Tuning an antibody against a Chloroflexota glutaredoxin domain-containing protein

The target is a glutaredoxin domain-containing protein from Chloroflexota: MINETLEPIIMYKSTTCPHSWSVERWLKSKNINTTFINIDKEPGARAVVQSLNNGYASVPTLIFPDGTQLTEPSFRQLRHKLGIQSPTLSQRLKGLFGR

The starting antibody Fv, numbered sequentially along each chain, is: VH: EVKLEESGGGLVQPGGSMKLSCAASGFTFRNYAMDWVRQSPEKGLEWVAEIESKANKYAIHYAESVKGRFTVSRDDSKSSVYLQMNSLRAEDTGIYYCSGPAYEYWGQGTLVTVSA VL: QVVLTQSPGIMSASPGEKVTITCSASSSSYLHYWFQQKPGTSPKLWIYSTRLLASGVPARFRGSGSGTSYSLTISRMEAEDAATYYCQQAKDGTVTFGGGTKLEIK

Predicted complex (target, then binder):
Amino acid sequence: MINETLEPIIMYKSTTCPHSWSVERWLKSKNINTTFINIDKEPGARAVVQSLNNGYASVPTLIFPDGTQLTEPSFRQLRHKLGIQSPTLSQRLKGLFGR
Amino acid sequence: EVKLEESGGGLVQPGGSMKLSCAASGFTFRNYAMDWVRQSPEKGLEWVAEIESKANKYAIHYAESVKGRFTVSRDDSKSSVYLQMNSLRAEDTGIYYCSGPAYEYWGQGTLVTVSA
Amino acid sequence: QVVLTQSPGIMSASPGEKVTITCSASSSSYLHYWFQQKPGTSPKLWIYSTRLLASGVPARFRGSGSGTSYSLTISRMEAEDAATYYCQQAKDGTVTFGGGTKLEIK
């Protein structure tokens, strides 16, 4: 009965990583509940990312409420994981013609 | 097999000094931060210090209770981390562990007793 | 610095019971771990990143929480789970541990 929707995504980031900045901005723009951990500032955080990524301190690394992981994801991977769909060309065409 | 082995503990008078060592094997030591954590019956587990890898400029963090008295260091060529403890107090008594990467491995600990 | 308060300090559970141990933080935490320790041994990493099980940890364990409220749950207590459990967090360059919860088998 625990509400998994109340638990945040955990996202590891670094201070100067452009990919981390873009994913953070996107998650905030969608009001997606996320805890951000800066591996440059928090003791132990870099080593956690290294253990998750075969020794590499790859960021951004996201841990989802179900325990699954995405490392350096594309926005397509993020949308798929979160169930956020973009309209397809077919869906746009249906809106124009399928009345 | 990953191994961490602390040494250098013993009995010391208040105000004294002691240096602990931790020898690591079974992983690429130079790539990872290493931590010192101590344990006593009165305070339980207490983080002491962390030293980062060379890639992160050996950045160091200390618990407030030990700043100015303790110095953490490492020697990557010997896969070893050290804790120099000065101006020791009774409240520094405990078992000292080295731990890493990411607290995944812990040594057996070395006992430090600060007593008159 | 963040103070972690574990509850309860001591508890007992019969085999097969669900166990919940809580860890409350004085302010929002960023990184959260759980450690298991048995008498005469070193702590073992048990849960990291709030909810990820360390290698070799049985699937009956679960970590959860956010903000200031975190928990470790055992779905069905087994005798080997009797130990002291510590929560730990890192925030703003410092690391703190909870006071521990001693879990005993009835």
């Amino acid at each position: 009965m625990i509400n998994e929707t109340l638990e945040p995504i955990i996202m590891y980031k670094s201070t100067t990583c452009p990919h981390s900045w873009s994913v953070e901005r996107w998650l905030k723009s969608k009001n997606i509940n996320t805890t951000f951990i800066n591996i440059d500032k928090e003791p132990g955080a870099r080593a956690v990312v290294q253990s998750l990524n075969n020794g590499y301190a790859s960021v951004p690394t996201l841990i989802f409420p179900d325990g699954t992981q995405l490392t350096e994801p594309s926005f397509r991977q993020l949308r798929h994981k979160l169930g956020i769909q973009s309209p397809t060309l077919s869906q746009r065409l249906k809106g124009l013609f399928g009345r | 097999e990953v191994k961490l082995e602390e040494s250098g503990g013993g009995l010391v008078q208040p105000g004294g000094s002691m240096k602990l060592s931790c020898a690591a094997s079974g992983f690429t030591f130079r790539n990872y931060a290493m931590d010192w954590v101590r344990q006593s019956p009165e305070k339980g587990l207490e983080w002491v210090a962390e030293i980062e890898s060379k890639a992160n400029k050996y950045a160091i963090h200390y618990a407030e209770s030990v700043k100015g008295r303790f110095t953490v260091s490492r020697d990557d060529s010997k896969s070893s981390v050290y804790l120099q403890m000065n101006s020791l107090r009774a409240e520094d008594t405990g078992i000292y562990y080295c731990s890493g990467p990411a607290y995944e491995y812990w040594g057996q600990g070395t006992l430090v007793t600060v007593s008159a | 610095q963040v103070v972690l308060t574990q509850s309860p300090g001591i508890m007992s559970a019969s085999p097969g019971e669900k166990v919940t141990i809580t860890c409350s933080a004085s302010s929002s935490s960023y990184l959260h771990y759980w450690f298991q320790q048995k008498p005469g041994t070193s702590p073992k990493l048990w849960i990291y990143s709030t909810r990820l099980l360390a290698s070799g940890v049985p699937a009956r364990f679960r970590g959860s929480g956010s903000g200031t409220s975190y928990s470790l749950t055992i779905s069905r207590m087994e005798a080997e789970d009797a130990a002291t459990y510590y929560c730990q967090q890192a925030k703003d360059g410092t690391v703190t541990f909870g006071g521990g919860t001693k879990l005993e088998i009835k």

All structures here are computed, and every binding outcome is a prediction drawn from a modeled interface, not a measurement.

Step 1. What does light-chain D92K do in CDR-L3? Prediction: it ranks far worse than the starting design, our baseline. Asp92 sits near the target's Glu42, like charge against like charge, while its backbone hydrogen-bonds to that residue. Lysine looks like a natural partner for glutamate, yet the variant cannot be placed on the target with confidence. The contacts don't explain why, and the baseline stays.

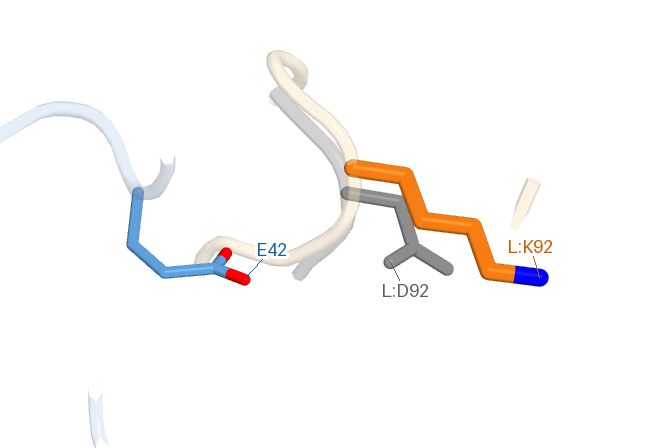
Light-chain D92K beside target Glu42, with the old side chain in gray, the new one in orange and target residues in blue. Throughout, dashed lines are the polar contacts of just the one model drawn; the text counts only contacts that most of the models share.

Step 2. How does light-chain S49D fare in CDR-L2? Prediction: it is predicted to bind much worse, so Ser49 stays. The serine hydrogen-bonds to Tyr12 on a target strand, and with aspartate no reliable complex emerges. Aspartate can accept a hydrogen bond, but it lacks serine's donor hydroxyl and brings extra bulk and a charge, any of which may suit this spot poorly.

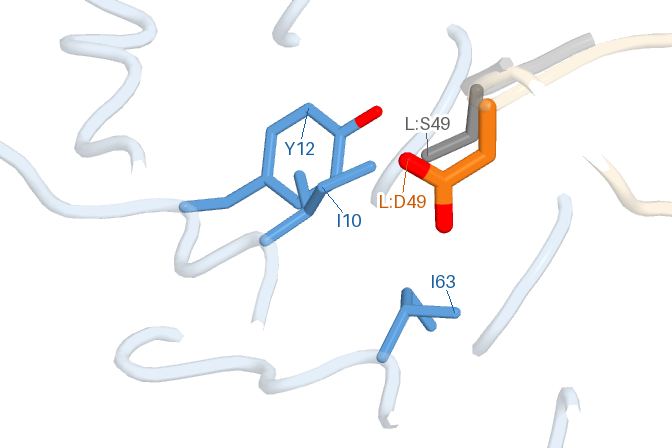
Light-chain S49D, laid onto the earlier design's pose, with target Ile10, Tyr12 and Ile63.

Step 3. What comes of heavy-chain N56D in CDR-H2? Prediction: it ranks far below the baseline and is dropped. Asn56 lies against Arg46 of the target's helix and hydrogen-bonds to it. Aspartate could in principle form a salt bridge there, but the variant's placement is uncertain. Heavy-chain Glu52 already pairs with that arginine, so perhaps a second acid nearby brings more repulsion than attraction.

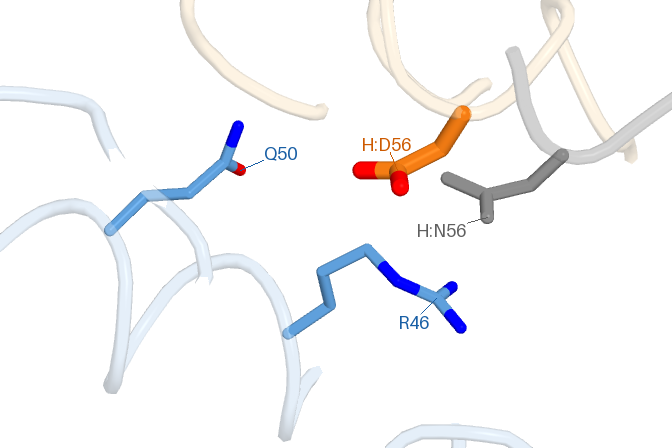
Heavy-chain N56D with target Arg46 and Gln50.

Step 4. What happens with light-chain Y30E/T50D, in CDR-L1 and CDR-L2? Prediction: the pair is predicted to impair binding severely, and neither change is kept. Tyr30 rests against the target's Glu42, and Thr50 only grazes its Ile10. The variant has no dependable pose. Putting one acid beside a glutamate and another beside a hydrophobic residue could each be costly, but this step cannot separate the two.

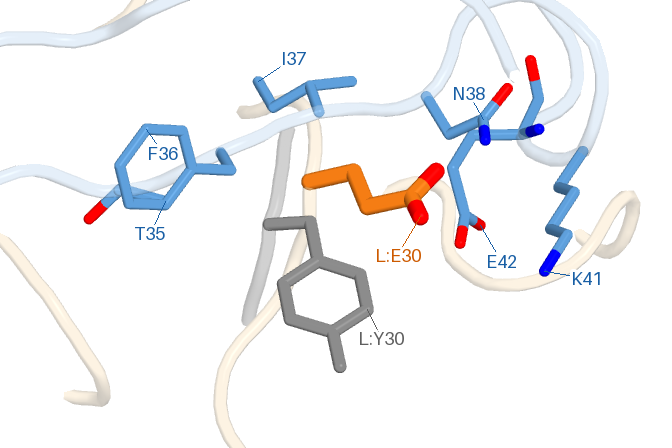
Light-chain Y30E, laid onto the earlier design's pose, with target Thr35, Phe36, Ile37, Asn38, Lys41 and Glu42.

Step 5. Where does light-chain L52F, in CDR-L2, leave the design? Prediction: it ranks much worse, and the baseline holds. Leu52 of the light chain nestles against the target's Ile63 and Gly67. Phenylalanine is also hydrophobic, but it yields no convincing complex. Its broad, rigid ring may not fit a surface that accommodates leucine.

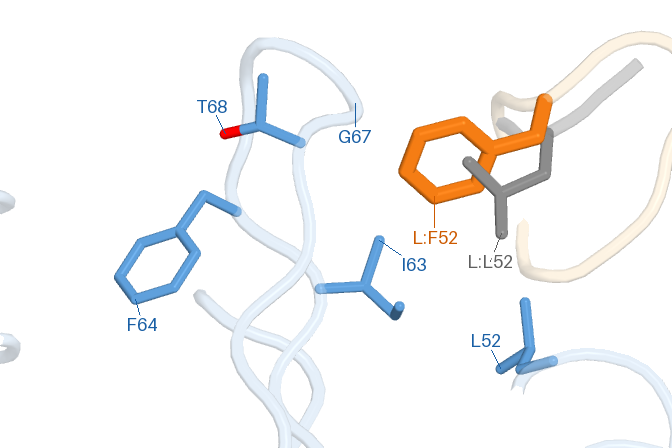
Light-chain L52F, laid onto the earlier design's pose, with target Leu52, Ile63, Phe64, Gly67 and Thr68.

Step 6. What is the effect of heavy-chain Y58G in CDR-H2? Prediction: predicted binding is stronger, and this becomes the baseline. Neither tyrosine nor glycine makes lasting contact with the target, so the contacts offer no explanation. Glycine might let the loop carrying heavy-chain Glu52 and Asn56 settle more comfortably, though that is only a guess.

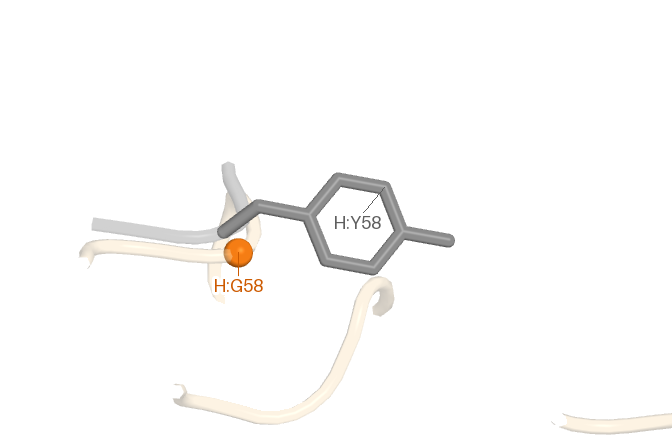
Heavy-chain Y58G, with no target residue near enough to be drawn.

Step 7. How does light-chain R51S play out in CDR-L2? Prediction: it is predicted to diminish binding sharply, so the arginine stays. Arg51 forms a salt bridge with the target's Glu7, hydrogen-bonds to the backbone of Pro8, Ile63 and Phe64, and lies against Ile10 and Pro65. With serine, the antibody finds no well-defined position. A short, neutral side chain presumably cannot replace arginine's reach, charge and hydrogen-bond donors.

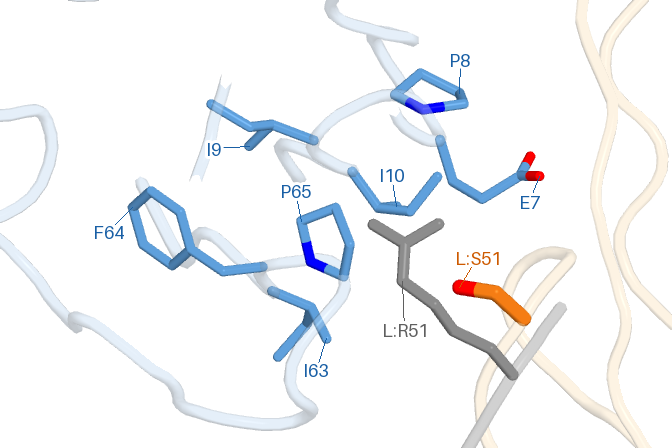
Light-chain R51S with target Glu7, Pro8, Ile9, Ile10, Ile63, Phe64 and Pro65.

Step 8. What follows from heavy-chain E104K in CDR-H3 together with light-chain T50V in CDR-L2? Prediction: the pair ranks better, and both changes join the baseline. Glu104 only brushes the target's Ser51, and Lys104 has no consistent contact. Val50 sits properly against target Ile10, which threonine merely grazes. Nearby, light-chain Arg51 gains packing with target Ile63, while light-chain Lys91 loses a backbone hydrogen bond to target Glu42. Trading a hydroxyl for a methyl group beside isoleucine makes chemical sense, but neither change is tested alone, so neither can take the credit.

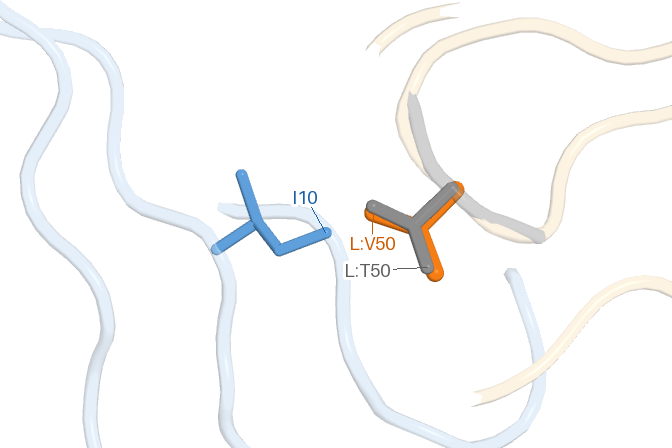
Light-chain T50V with target Ile10.

Step 9. What does heavy-chain A102V do in CDR-H3? Prediction: predicted binding is far weaker, and Ala102 remains. Both side chains meet Ala47 and Val48 on the target's helix. The losses appear in the light chain, where Tyr48 leaves target Val48 and Arg51 stops packing against target Ile63 and Phe64. Valine branches right next to the backbone and may nudge the whole antibody out of its close fit.

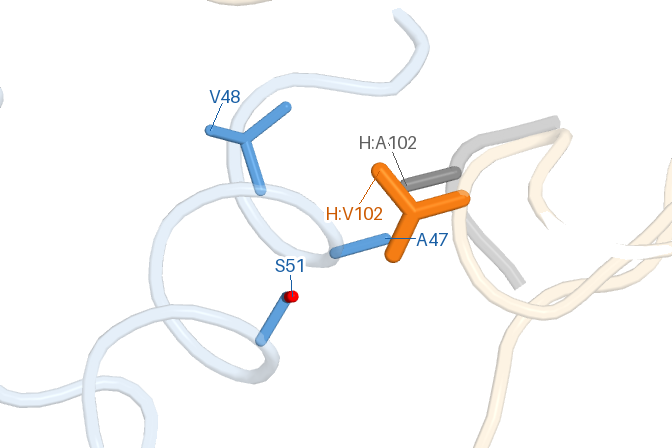
Heavy-chain A102V with target Ala47, Val48 and Ser51.

Step 10. How does light-chain V50I fare in CDR-L2? Prediction: it ranks far worse, so valine stays. Ile50 still touches the target's Ile10, but its neighbor Arg51 loses the salt bridge to target Glu7 and its packing against Ile63 and Phe64. One extra carbon seems enough to disturb that arginine. A change can keep its own contact and still cost the residue next door.

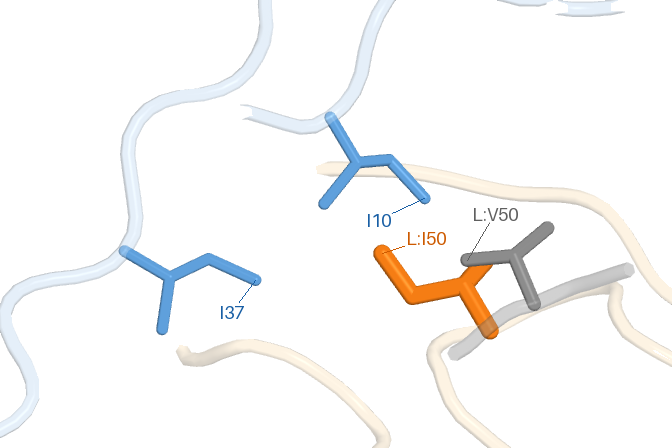
Light-chain V50I with target Ile10 and Ile37.

Step 11. What comes of heavy-chain Y32G in CDR-H1? Prediction: it is predicted to bind worse and is not kept. Tyr32 leans on Gln50 of the target's helix, whereas glycine makes no persistent contact. The likely cost is the lost ring surface. Unlike the tyrosine removed in step 6, this one is part of the interface.

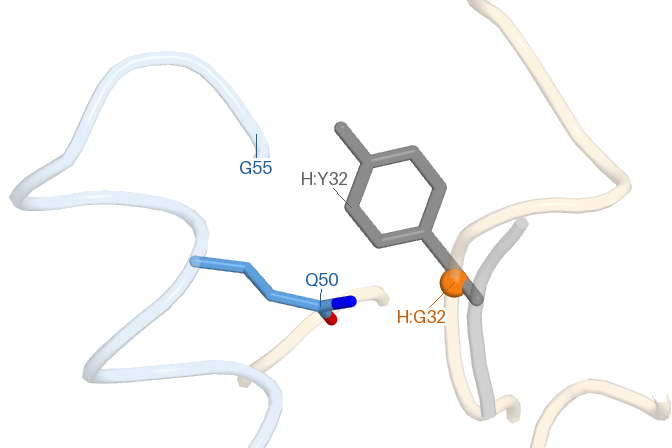
Heavy-chain Y32G with target Gln50 and Gly55.

Step 12. What happens with heavy-chain A102L in CDR-H3? Prediction: it ranks worse, and the baseline is unchanged. Leucine keeps alanine's contacts with target Ala47 and Val48, and light-chain Leu31 gains packing with target Tyr12. Leucine is larger than valine yet does less harm, so size cannot be the whole story. Space here appears tight, and leucine, branching farther from the backbone, may turn its bulk aside more easily.

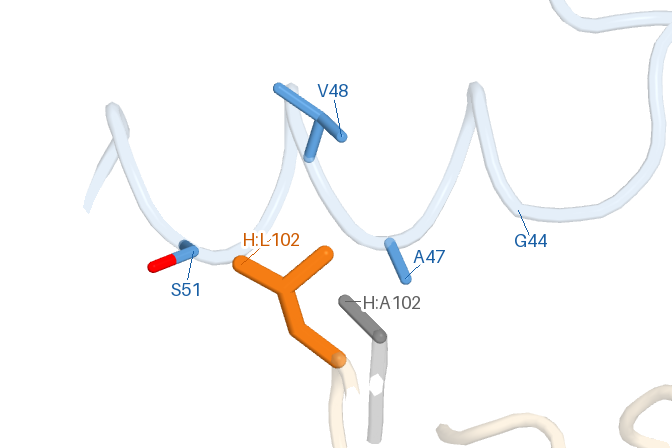
Heavy-chain A102L with target Gly44, Ala47, Val48 and Ser51.

Step 13. What is the effect of heavy-chain E52Y in CDR-H2? Prediction: it is predicted to impair binding greatly, so Glu52 stays. The glutamate makes a salt bridge with the target's Arg46, and the tyrosine variant has no trustworthy pose. An aromatic ring can stack against arginine, but here it probably cannot make up for the lost charge, and it may crowd the site.

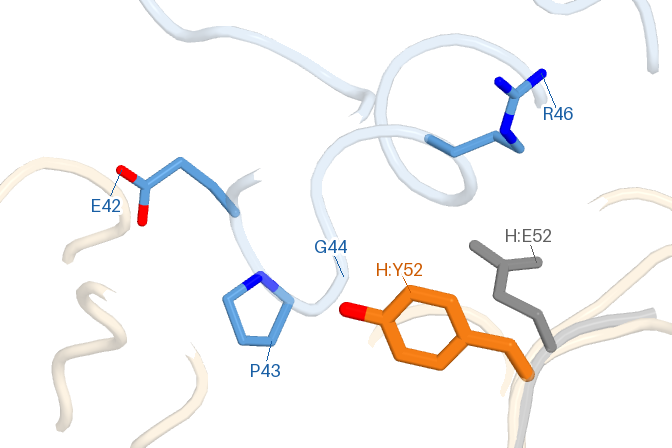
Heavy-chain E52Y with target Glu42, Pro43, Gly44 and Arg46.

Step 14. Where does light-chain R51K, in CDR-L2, leave the design? Prediction: predicted binding is much weaker, and arginine is retained. Lysine preserves the salt bridge to target Glu7 and the contact with Pro65. It loses the hydrogen bonds to the backbone of Pro8 and Ile63, along with packing against Ile10, Ile63 and Phe64. Light-chain Tyr30 also parts from target Thr35. Charge alone appears insufficient: the site seems to need arginine's flat guanidinium group, which donates hydrogen bonds in several directions.

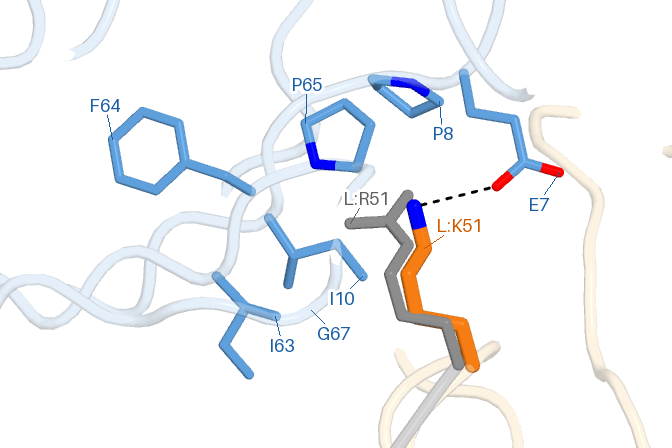
Light-chain R51K with target Glu7, Pro8, Ile10, Ile63, Phe64, Pro65 and Gly67.

Step 15. How does light-chain S49G play out in CDR-L2? Prediction: it ranks far below the baseline and is set aside. Glycine removes the hydroxyl available to hydrogen-bond with target Tyr12, and the modeled complex becomes unreliable. Since both the larger aspartate and the smaller glycine fare badly, serine's compact hydroxyl probably matters, though glycine could also loosen the loop.

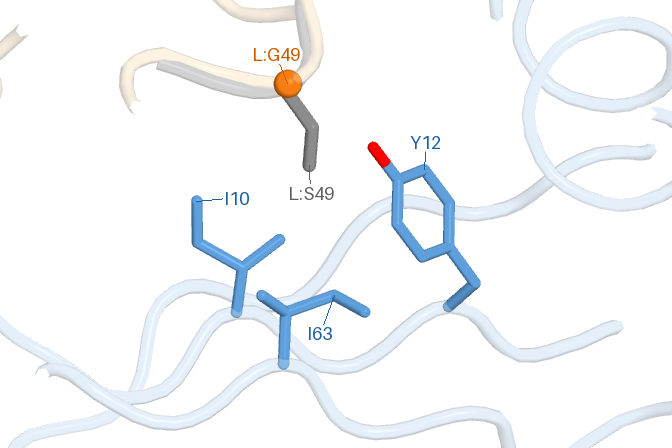
Light-chain S49G, laid onto the earlier design's pose, with target Ile10, Tyr12 and Ile63.

Step 16. What does light-chain Y33H do in CDR-L1? Prediction: it is predicted to boost binding and becomes the baseline. Tyr33 presses against the target's Val48, which histidine only skims. Elsewhere in the light chain, Leu31 gains packing with target Tyr12, Gly93 gains a backbone hydrogen bond to target Glu42, and Tyr30 loses contact with target Thr35. The smaller ring may let the surrounding loops seat better, outweighing its own reduced contact.

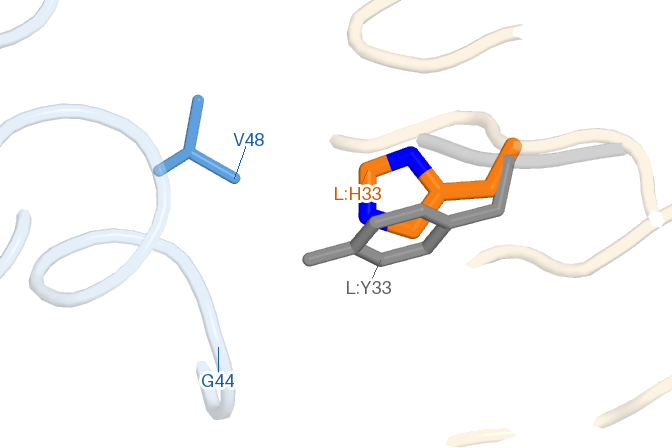
Light-chain Y33H with target Gly44 and Val48.

The best design overall carries heavy-chain Y58G/E104K and light-chain Y33H/T50V. It ranks far better than the start, and its interface is modeled with confidence.

Its sequence is: VH: EVKLEESGGGLVQPGGSMKLSCAASGFTFRNYAMDWVRQSPEKGLEWVAEIESKANKGAIHYAESVKGRFTVSRDDSKSSVYLQMNSLRAEDTGIYYCSGPAYKYWGQGTLVTVSA VL: QVVLTQSPGIMSASPGEKVTITCSASSSSYLHHWFQQKPGTSPKLWIYSVRLLASGVPARFRGSGSGTSYSLTISRMEAEDAATYYCQQAKDGTVTFGGGTKLEIK

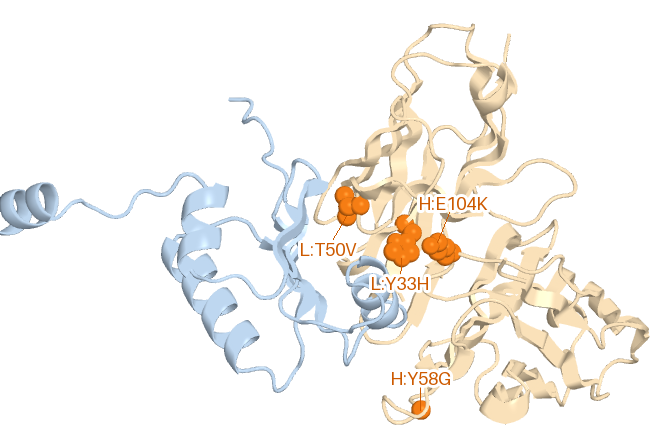
The whole final complex, with the target in pale blue, the antibody in pale orange and side chains that differ from the start as orange spheres.

So what does this target want? Along its strands and adjoining loops, the predictions favor a closely fitted light-chain CDR-L2. That means arginine at 51 to reach target Glu7 and the nearby backbone, serine at 49 for Tyr12, and leucine at 52 against Ile63 and Gly67. Valine suits position 50 beside Ile10, although its benefit is seen only alongside heavy-chain E104K.

On the target's helix, the predictions favor heavy-chain Glu52 and a neutral Asn56 for Arg46, the ring of Tyr32 against Gln50, and a small Ala102 facing Ala47 and Val48. Around the core contacts, they prefer the smaller heavy-chain Gly58 and light-chain His33.

They disfavor added bulk at heavy-chain 102 and light-chain 50 and 52, and trimming the side chains of light-chain Ser49, light-chain Arg51 or heavy-chain Tyr32. They also warn against pairing charges by eye: lysine at light-chain 92 and aspartate at heavy-chain 56 both look complementary to the target, and both are predicted to bind far worse.